Client: What is the starting design, and how does it sit on its target?

Consultant: The target is the bacterial nucleotide exchange factor GrpE: METPEKSELDLANERAEEFENKYLRAHAEMQNIQRRANEERQTIQRYRSQDLAKKILPSLDNLERALQVEGLTEDVKKGLEMVQESLIQALKEEGVEEVATDVFDP

The starting design is a 68-residue minibinder: HSEERERVRRAMEILSSARSKLQVIRAILRERGEEEASELVETVAELLAEAIESLDDLFEMLAEAEAQ

Co-folded model of the target and the binder:
Amino acid sequence: METPEKSELDLANERAEEFENKYLRAHAEMQNIQRRANEERQTIQRYRSQDLAKKILPSLDNLERALQVEGLTEDVKKGLEMVQESLIQALKEEGVEEVATDVFDP
Amino acid sequence: HSEERERVRRAMEILSSARSKLQVIRAILRERGEEEASELVETVAELLAEAIESLDDLFEMLAEAEAQ
């Protein structure tokens, strides 16, 4: 006596659909994890760039004050100016500070 | 992705080099009795150390995010 309620084709189709659904779900979850990670990284980068500027600007102010001290030798003044240039370069590397006074005429 | 980490690494190197130069300059200023300038330079070196620490934290966060 036979009970052919489901064909081999029906069982294979069900199995294929199960694998496809599992695959699509796992892939979607991985894409969501990557997207959230990218969004969080961009937010952290922006916040850290602002934090860097808050720490560097007082350093630039203090260096300018140091350069105003009377009696400094030329070697010391040049060394302090090189540090100023380095701080500005570090801000440029992080994409901070160049917008405020930048003027380009078309 | 790796461009962001590389920019942070370069900024850390720039600030670390600047801090090292300031420590040498501070020592020269102290030896010469230039206390006002030495104190200002010391303040800058301390601020740079804090900035380097912040960049190091950022670098590690970016490295972890990329490692998935």

Structures and binding changes here all come from computation, and no measurement confirms them. The binder's first helix lays I14, L15, L22 and I25 along the target's G79 to A90 stretch. Its second runs from target V69 past S59 and K55 to I44. Every swap is in the binder.

Client: What is the expected affinity change for the D57E variant?

Consultant: None to speak of. D57, on the second helix, only grazes target R48, and the longer glutamate finds no steady partner.

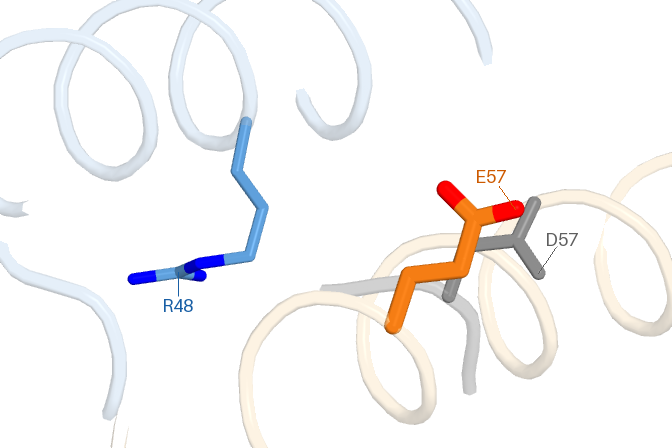
D57E near target R48, with the old side chain gray, the new one orange and target residues blue. Throughout, dashed lines are the polar contacts of just the one model drawn; only those that persist from model to model count as bonds in the text.

Client: How does predicted binding shift, if at all, with L48V?

Consultant: It doesn't shift. Leucine rests against target L87, while the shorter valine only brushes L87 and S59. That packing seems dispensable, though new contacts elsewhere may compensate.

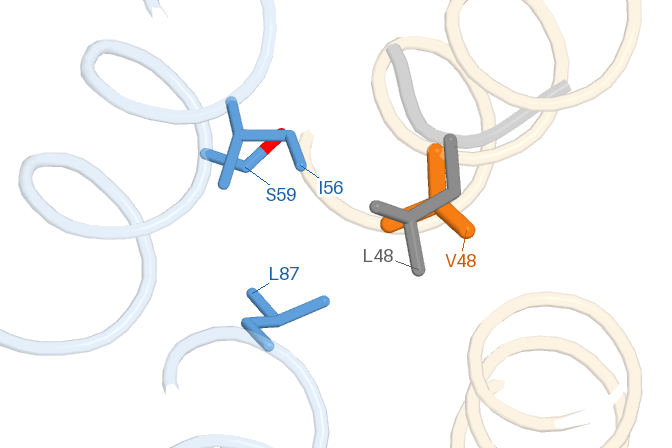
L48V beside target I56, S59 and L87.

Client: Does A65L bring stronger predicted binding?

Consultant: Yes, and it becomes the current lead. Near the second helix's end, alanine scarcely reaches target R41. Leucine packs against it, probably using the nonpolar stem of the arginine.

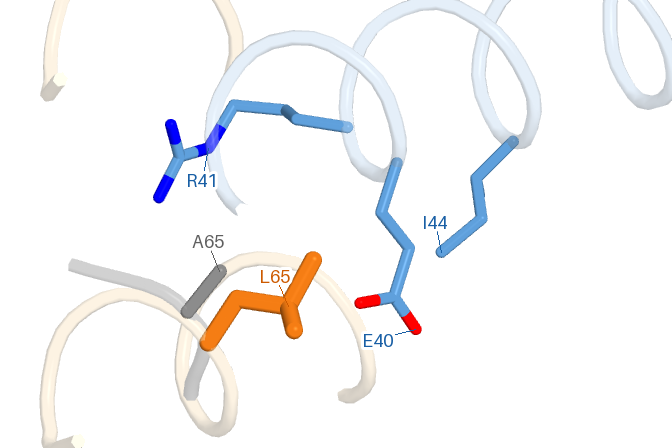
A65L beside target E40, R41 and I44.

Client: Against the current lead, is L58E predicted to be better, worse or tied?

Consultant: Tied. Leucine lies against target I44 and R48. Glutamate gives up I44 and forms a salt bridge with R48, but sits near the target's like-charged E94, so gains and losses may cancel.

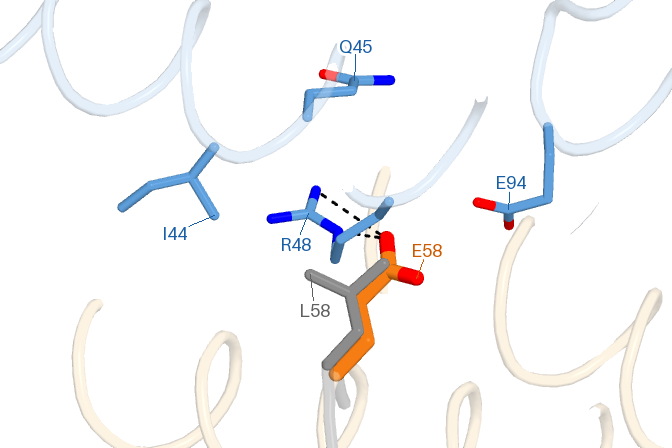
L58E among target I44, R48 and E94.

Client: If the current lead acquires R32L, which way would binding move?

Consultant: Downward, by the prediction. R32, late in the first helix, hydrogen-bonds to T73 in a target loop. Leucine cannot make that bond and finds no lasting contact, which likely explains the drop.

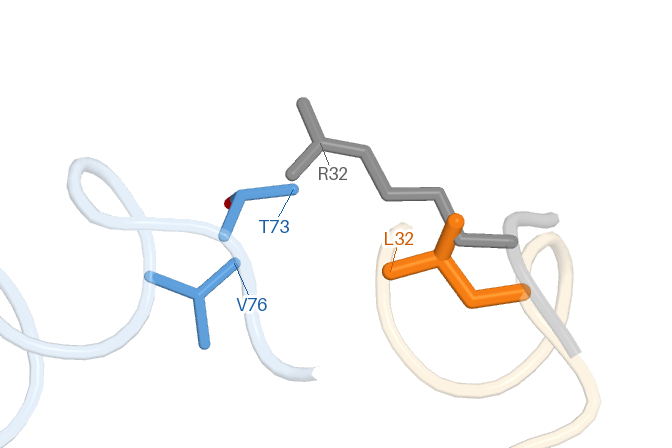
R32L near target T73 and V76.

Client: What affinity change is expected from E50K?

Consultant: A decrease. E50, midway along the second helix, lies against target K55, and lysine loses that contact. Putting one positive charge near another plausibly turns it away.

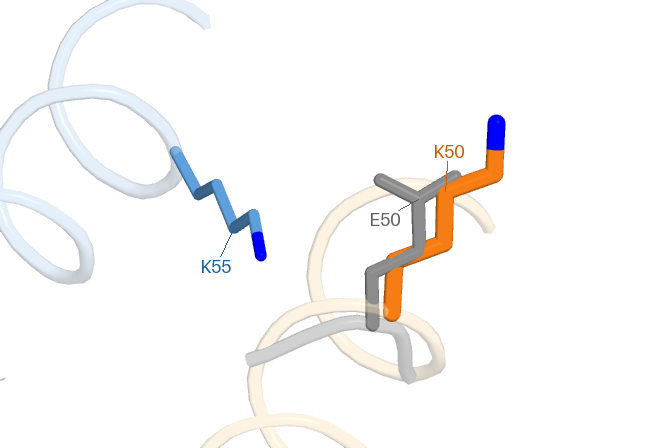
E50K near target K55.

Client: Can you tell me how modelled binding shifts with L15E?

Consultant: It shifts sharply downward. Leucine nestles against target I56 and A90. Glutamate keeps only A90 and brings negative charge near target E94, while binder R10 and I14 also lose some packing. This nonpolar spot seems a poor home for an acid.

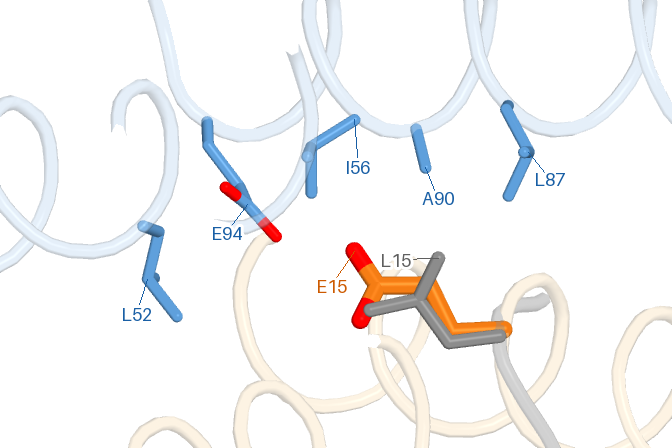
L15E among target I56, A90 and E94.

Client: Is L22P/E50D predicted to bind more strongly than the current lead?

Consultant: No, much more weakly. Proline still touches target V83, as leucine does, but tends to disrupt helices. The shorter aspartate hardly reaches target K55. Either could contribute, and the pairing leaves their shares unknown.

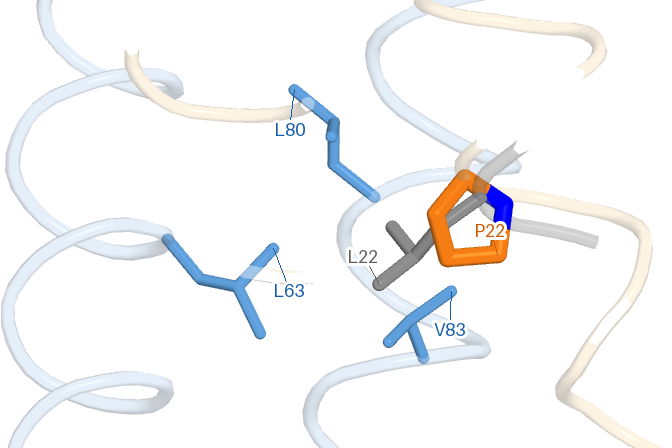
L22P beside target L63, L80 and V83.

Client: Which predicted tag fits H1Y: better, worse or tie?

Consultant: Worse. Histidine at the binder's tip leans on target R41, whereas tyrosine only skims it. The lost packing may matter, though it is a thin explanation at a chain end.

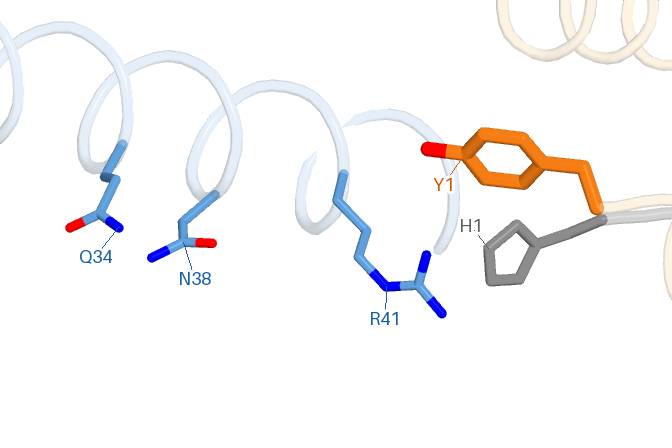
H1Y near target Q34, N38 and R41.

Client: Suppose the current lead takes on E4W/L15M. Where would binding go?

Consultant: Far downward, in the prediction. Beforehand, E4 forms a salt bridge with target R41, and L15 contacts target I56 and A90. Afterward the binder cannot be placed with confidence, so there are no new contacts to interpret, and neither swap can be singled out.

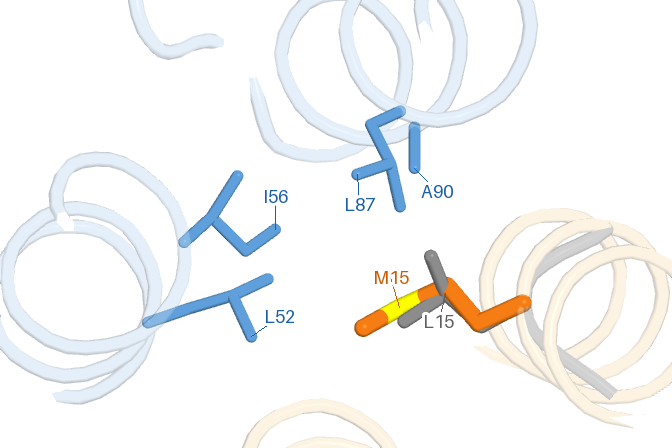
L15M with target L52, I56, L87 and A90.

Client: What is the expected affinity change for E34L/L58M?

Consultant: An increase, making this the current lead, with A65L retained. In the binder's loop, both glutamate and leucine at 34 only graze the target around E70. Methionine at 58 keeps leucine's partners, target I44 and R48. Elsewhere binder E4 and V8 engage R48 and binder L62 meets I44, though some other contacts lapse. Removing an acid near E70 or resettling the helices could help, but neither swap is isolated.

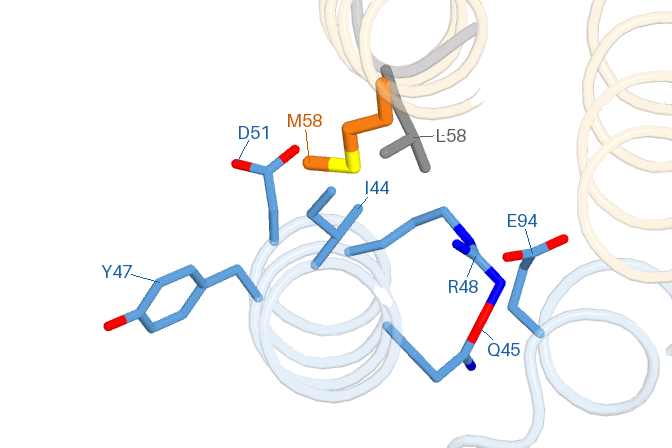
L58M among target I44, Y47 and R48.

Client: Does computed binding shift with L34K?

Consultant: It stays level. Where leucine skims the target loop, lysine hydrogen-bonds to the backbone of E70 and touches G71. Such an exposed bond may gain little over one to water.

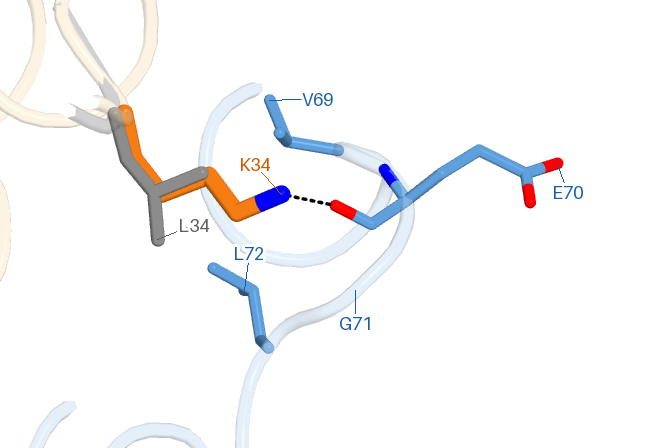
L34K beside target E70, G71 and L72.

Client: Does A18Q strengthen predicted binding?

Consultant: No, it matches the current lead. Glutamine reaches from the first helix onto target V83 and S86, which alanine hardly touches. But binder A11, I14 and L15 each lose packing, perhaps offsetting the gain.

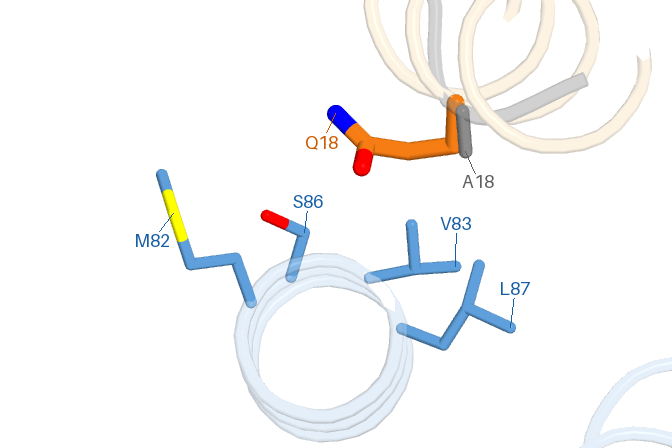
A18Q beside target V83, S86 and L87.

Client: How would the prediction tag L40Y?

Consultant: As a tie. Tyrosine keeps leucine's contacts with target N62, R65 and A66 and adds V69. There is apparently room for a ring here, but no reward.

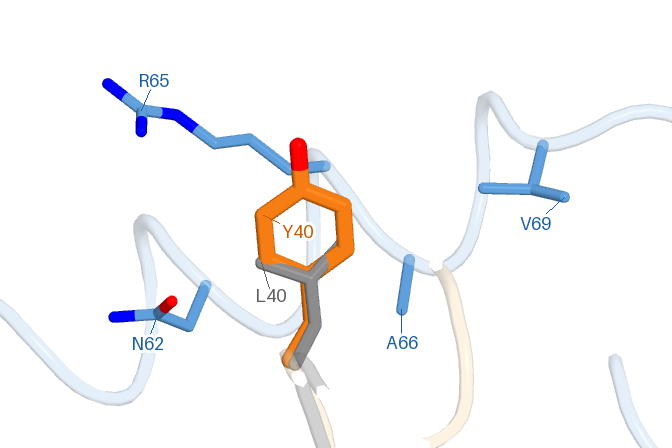
L40Y against target N62, R65, A66 and V69.

Client: If the current lead had E4Q, which way would binding move?

Consultant: Nowhere, as modelled. E4's salt bridge, now with target R48, disappears, and neutral glutamine makes only glancing contact. The bridge seems to add little.

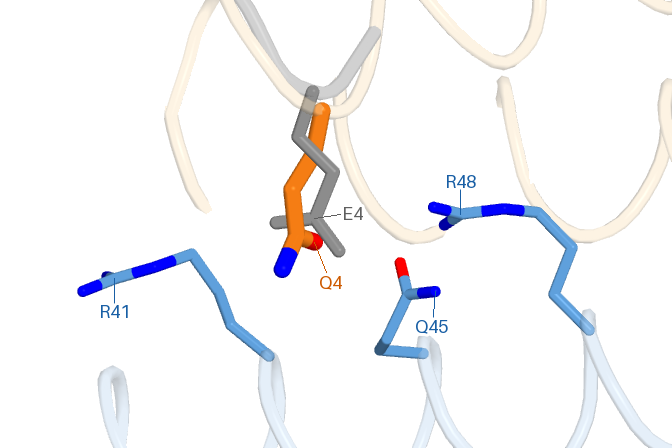
E4Q near target R41, Q45 and R48.

Client: What affinity change is expected with L48I?

Consultant: Essentially none. Isoleucine meets target L87 just as leucine does. Together with the valine result, this suggests the position tolerates different aliphatic shapes.

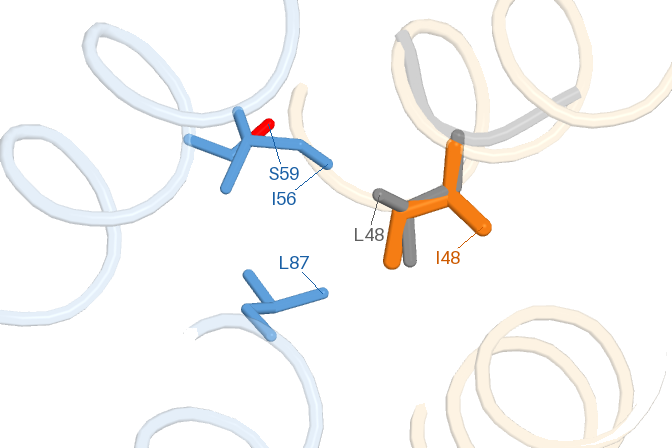
L48I beside target I56, S59 and L87.

Client: How does predicted binding respond to L34F?

Consultant: It holds steady. Phenylalanine covers target V69, G71 and L72 more fully than leucine, while binder E36 loses touch with V69. Leucine, lysine and phenylalanine all fare alike, so this loop position appears permissive.

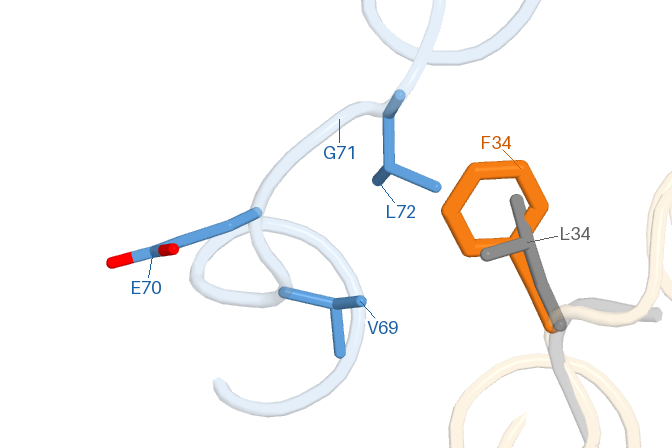
L34F beside target V69, G71 and L72.

Client: Is stronger binding predicted for L47E/M61R?

Consultant: No, it is about equal. At 47, packing against target P58 and S59 gives way to hydrogen bonds with S59. At 61, arginine keeps methionine's contact with target I44 and adds a salt bridge to target E40. The polar gains may just repay the lost packing and the cost of shedding water.

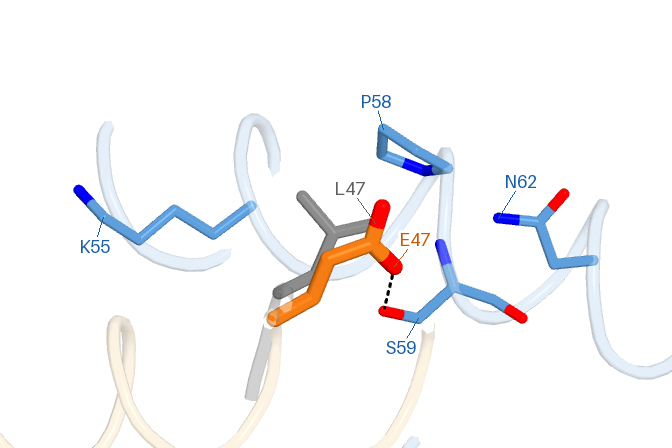
L47E beside target P58, S59 and N62.

Client: Is R10H/K21R better, worse or tied in the prediction?

Consultant: Tied. Histidine replaces R10's salt bridge to target E93 with a hydrogen bond. Arginine at 21 extends lysine's contact with target V83 to G79 and M82. With some contacts lost elsewhere on the first helix, the trade appears even.

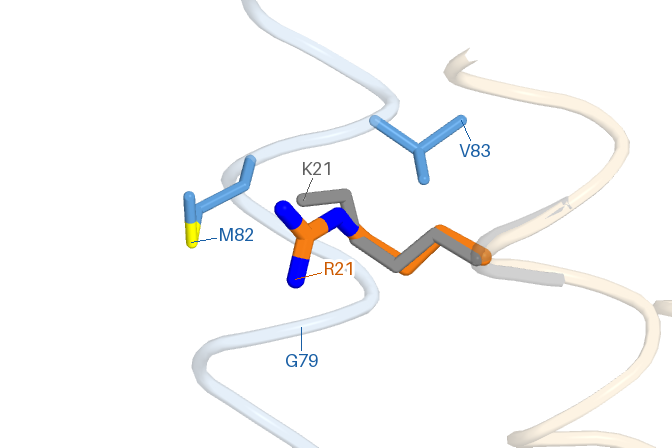
K21R beside target G79, M82 and V83.

Client: Which design comes out best overall?

Consultant: The one carrying E34L/L58M/A65L, predicted to bind far better than the start, with a confidently modelled interface: HSEERERVRRAMEILSSARSKLQVIRAILRERGLEEASELVETVAELLAEAIESLDDMFEMLAELEAQ

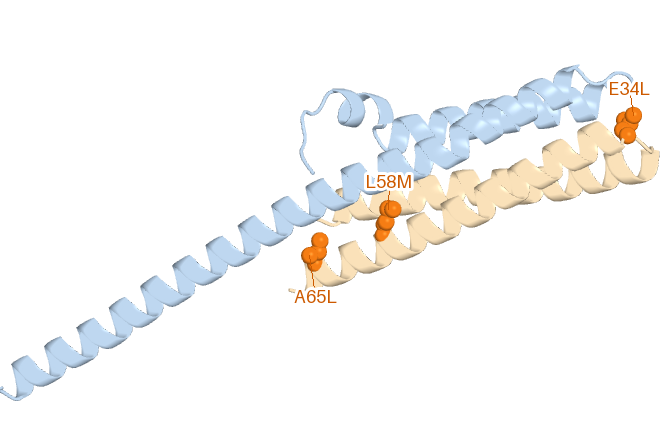
The final complex, with the target pale blue, the binder pale orange and side chains that differ from the start as orange spheres.

Client: So what does this target want from a binder?

Consultant: The predictions favor nonpolar packing along both helices. In the binder, that means leucine at 15 facing target A90, and leucine rather than alanine at 65, against target A37, E40 and R41. Binder I14, L22 and I25 cover the target's G79 to A90 stretch, while M58, M61 and L62 gather around target I44. Methionine at 58 is favored together with leucine at 34.

Among the binder's polar residues, the predictions favor arginine at 32 for target T73, glutamate at 50 for target K55, and histidine over tyrosine at 1. Positions 18, 40, 48 and 57 tolerate the swaps tried, and extra contacts alone often bring no predicted gain. Avoid an acid at 15, lysine at 50 and leucine at 32, along with the pairs L22P/E50D and E4W/L15M.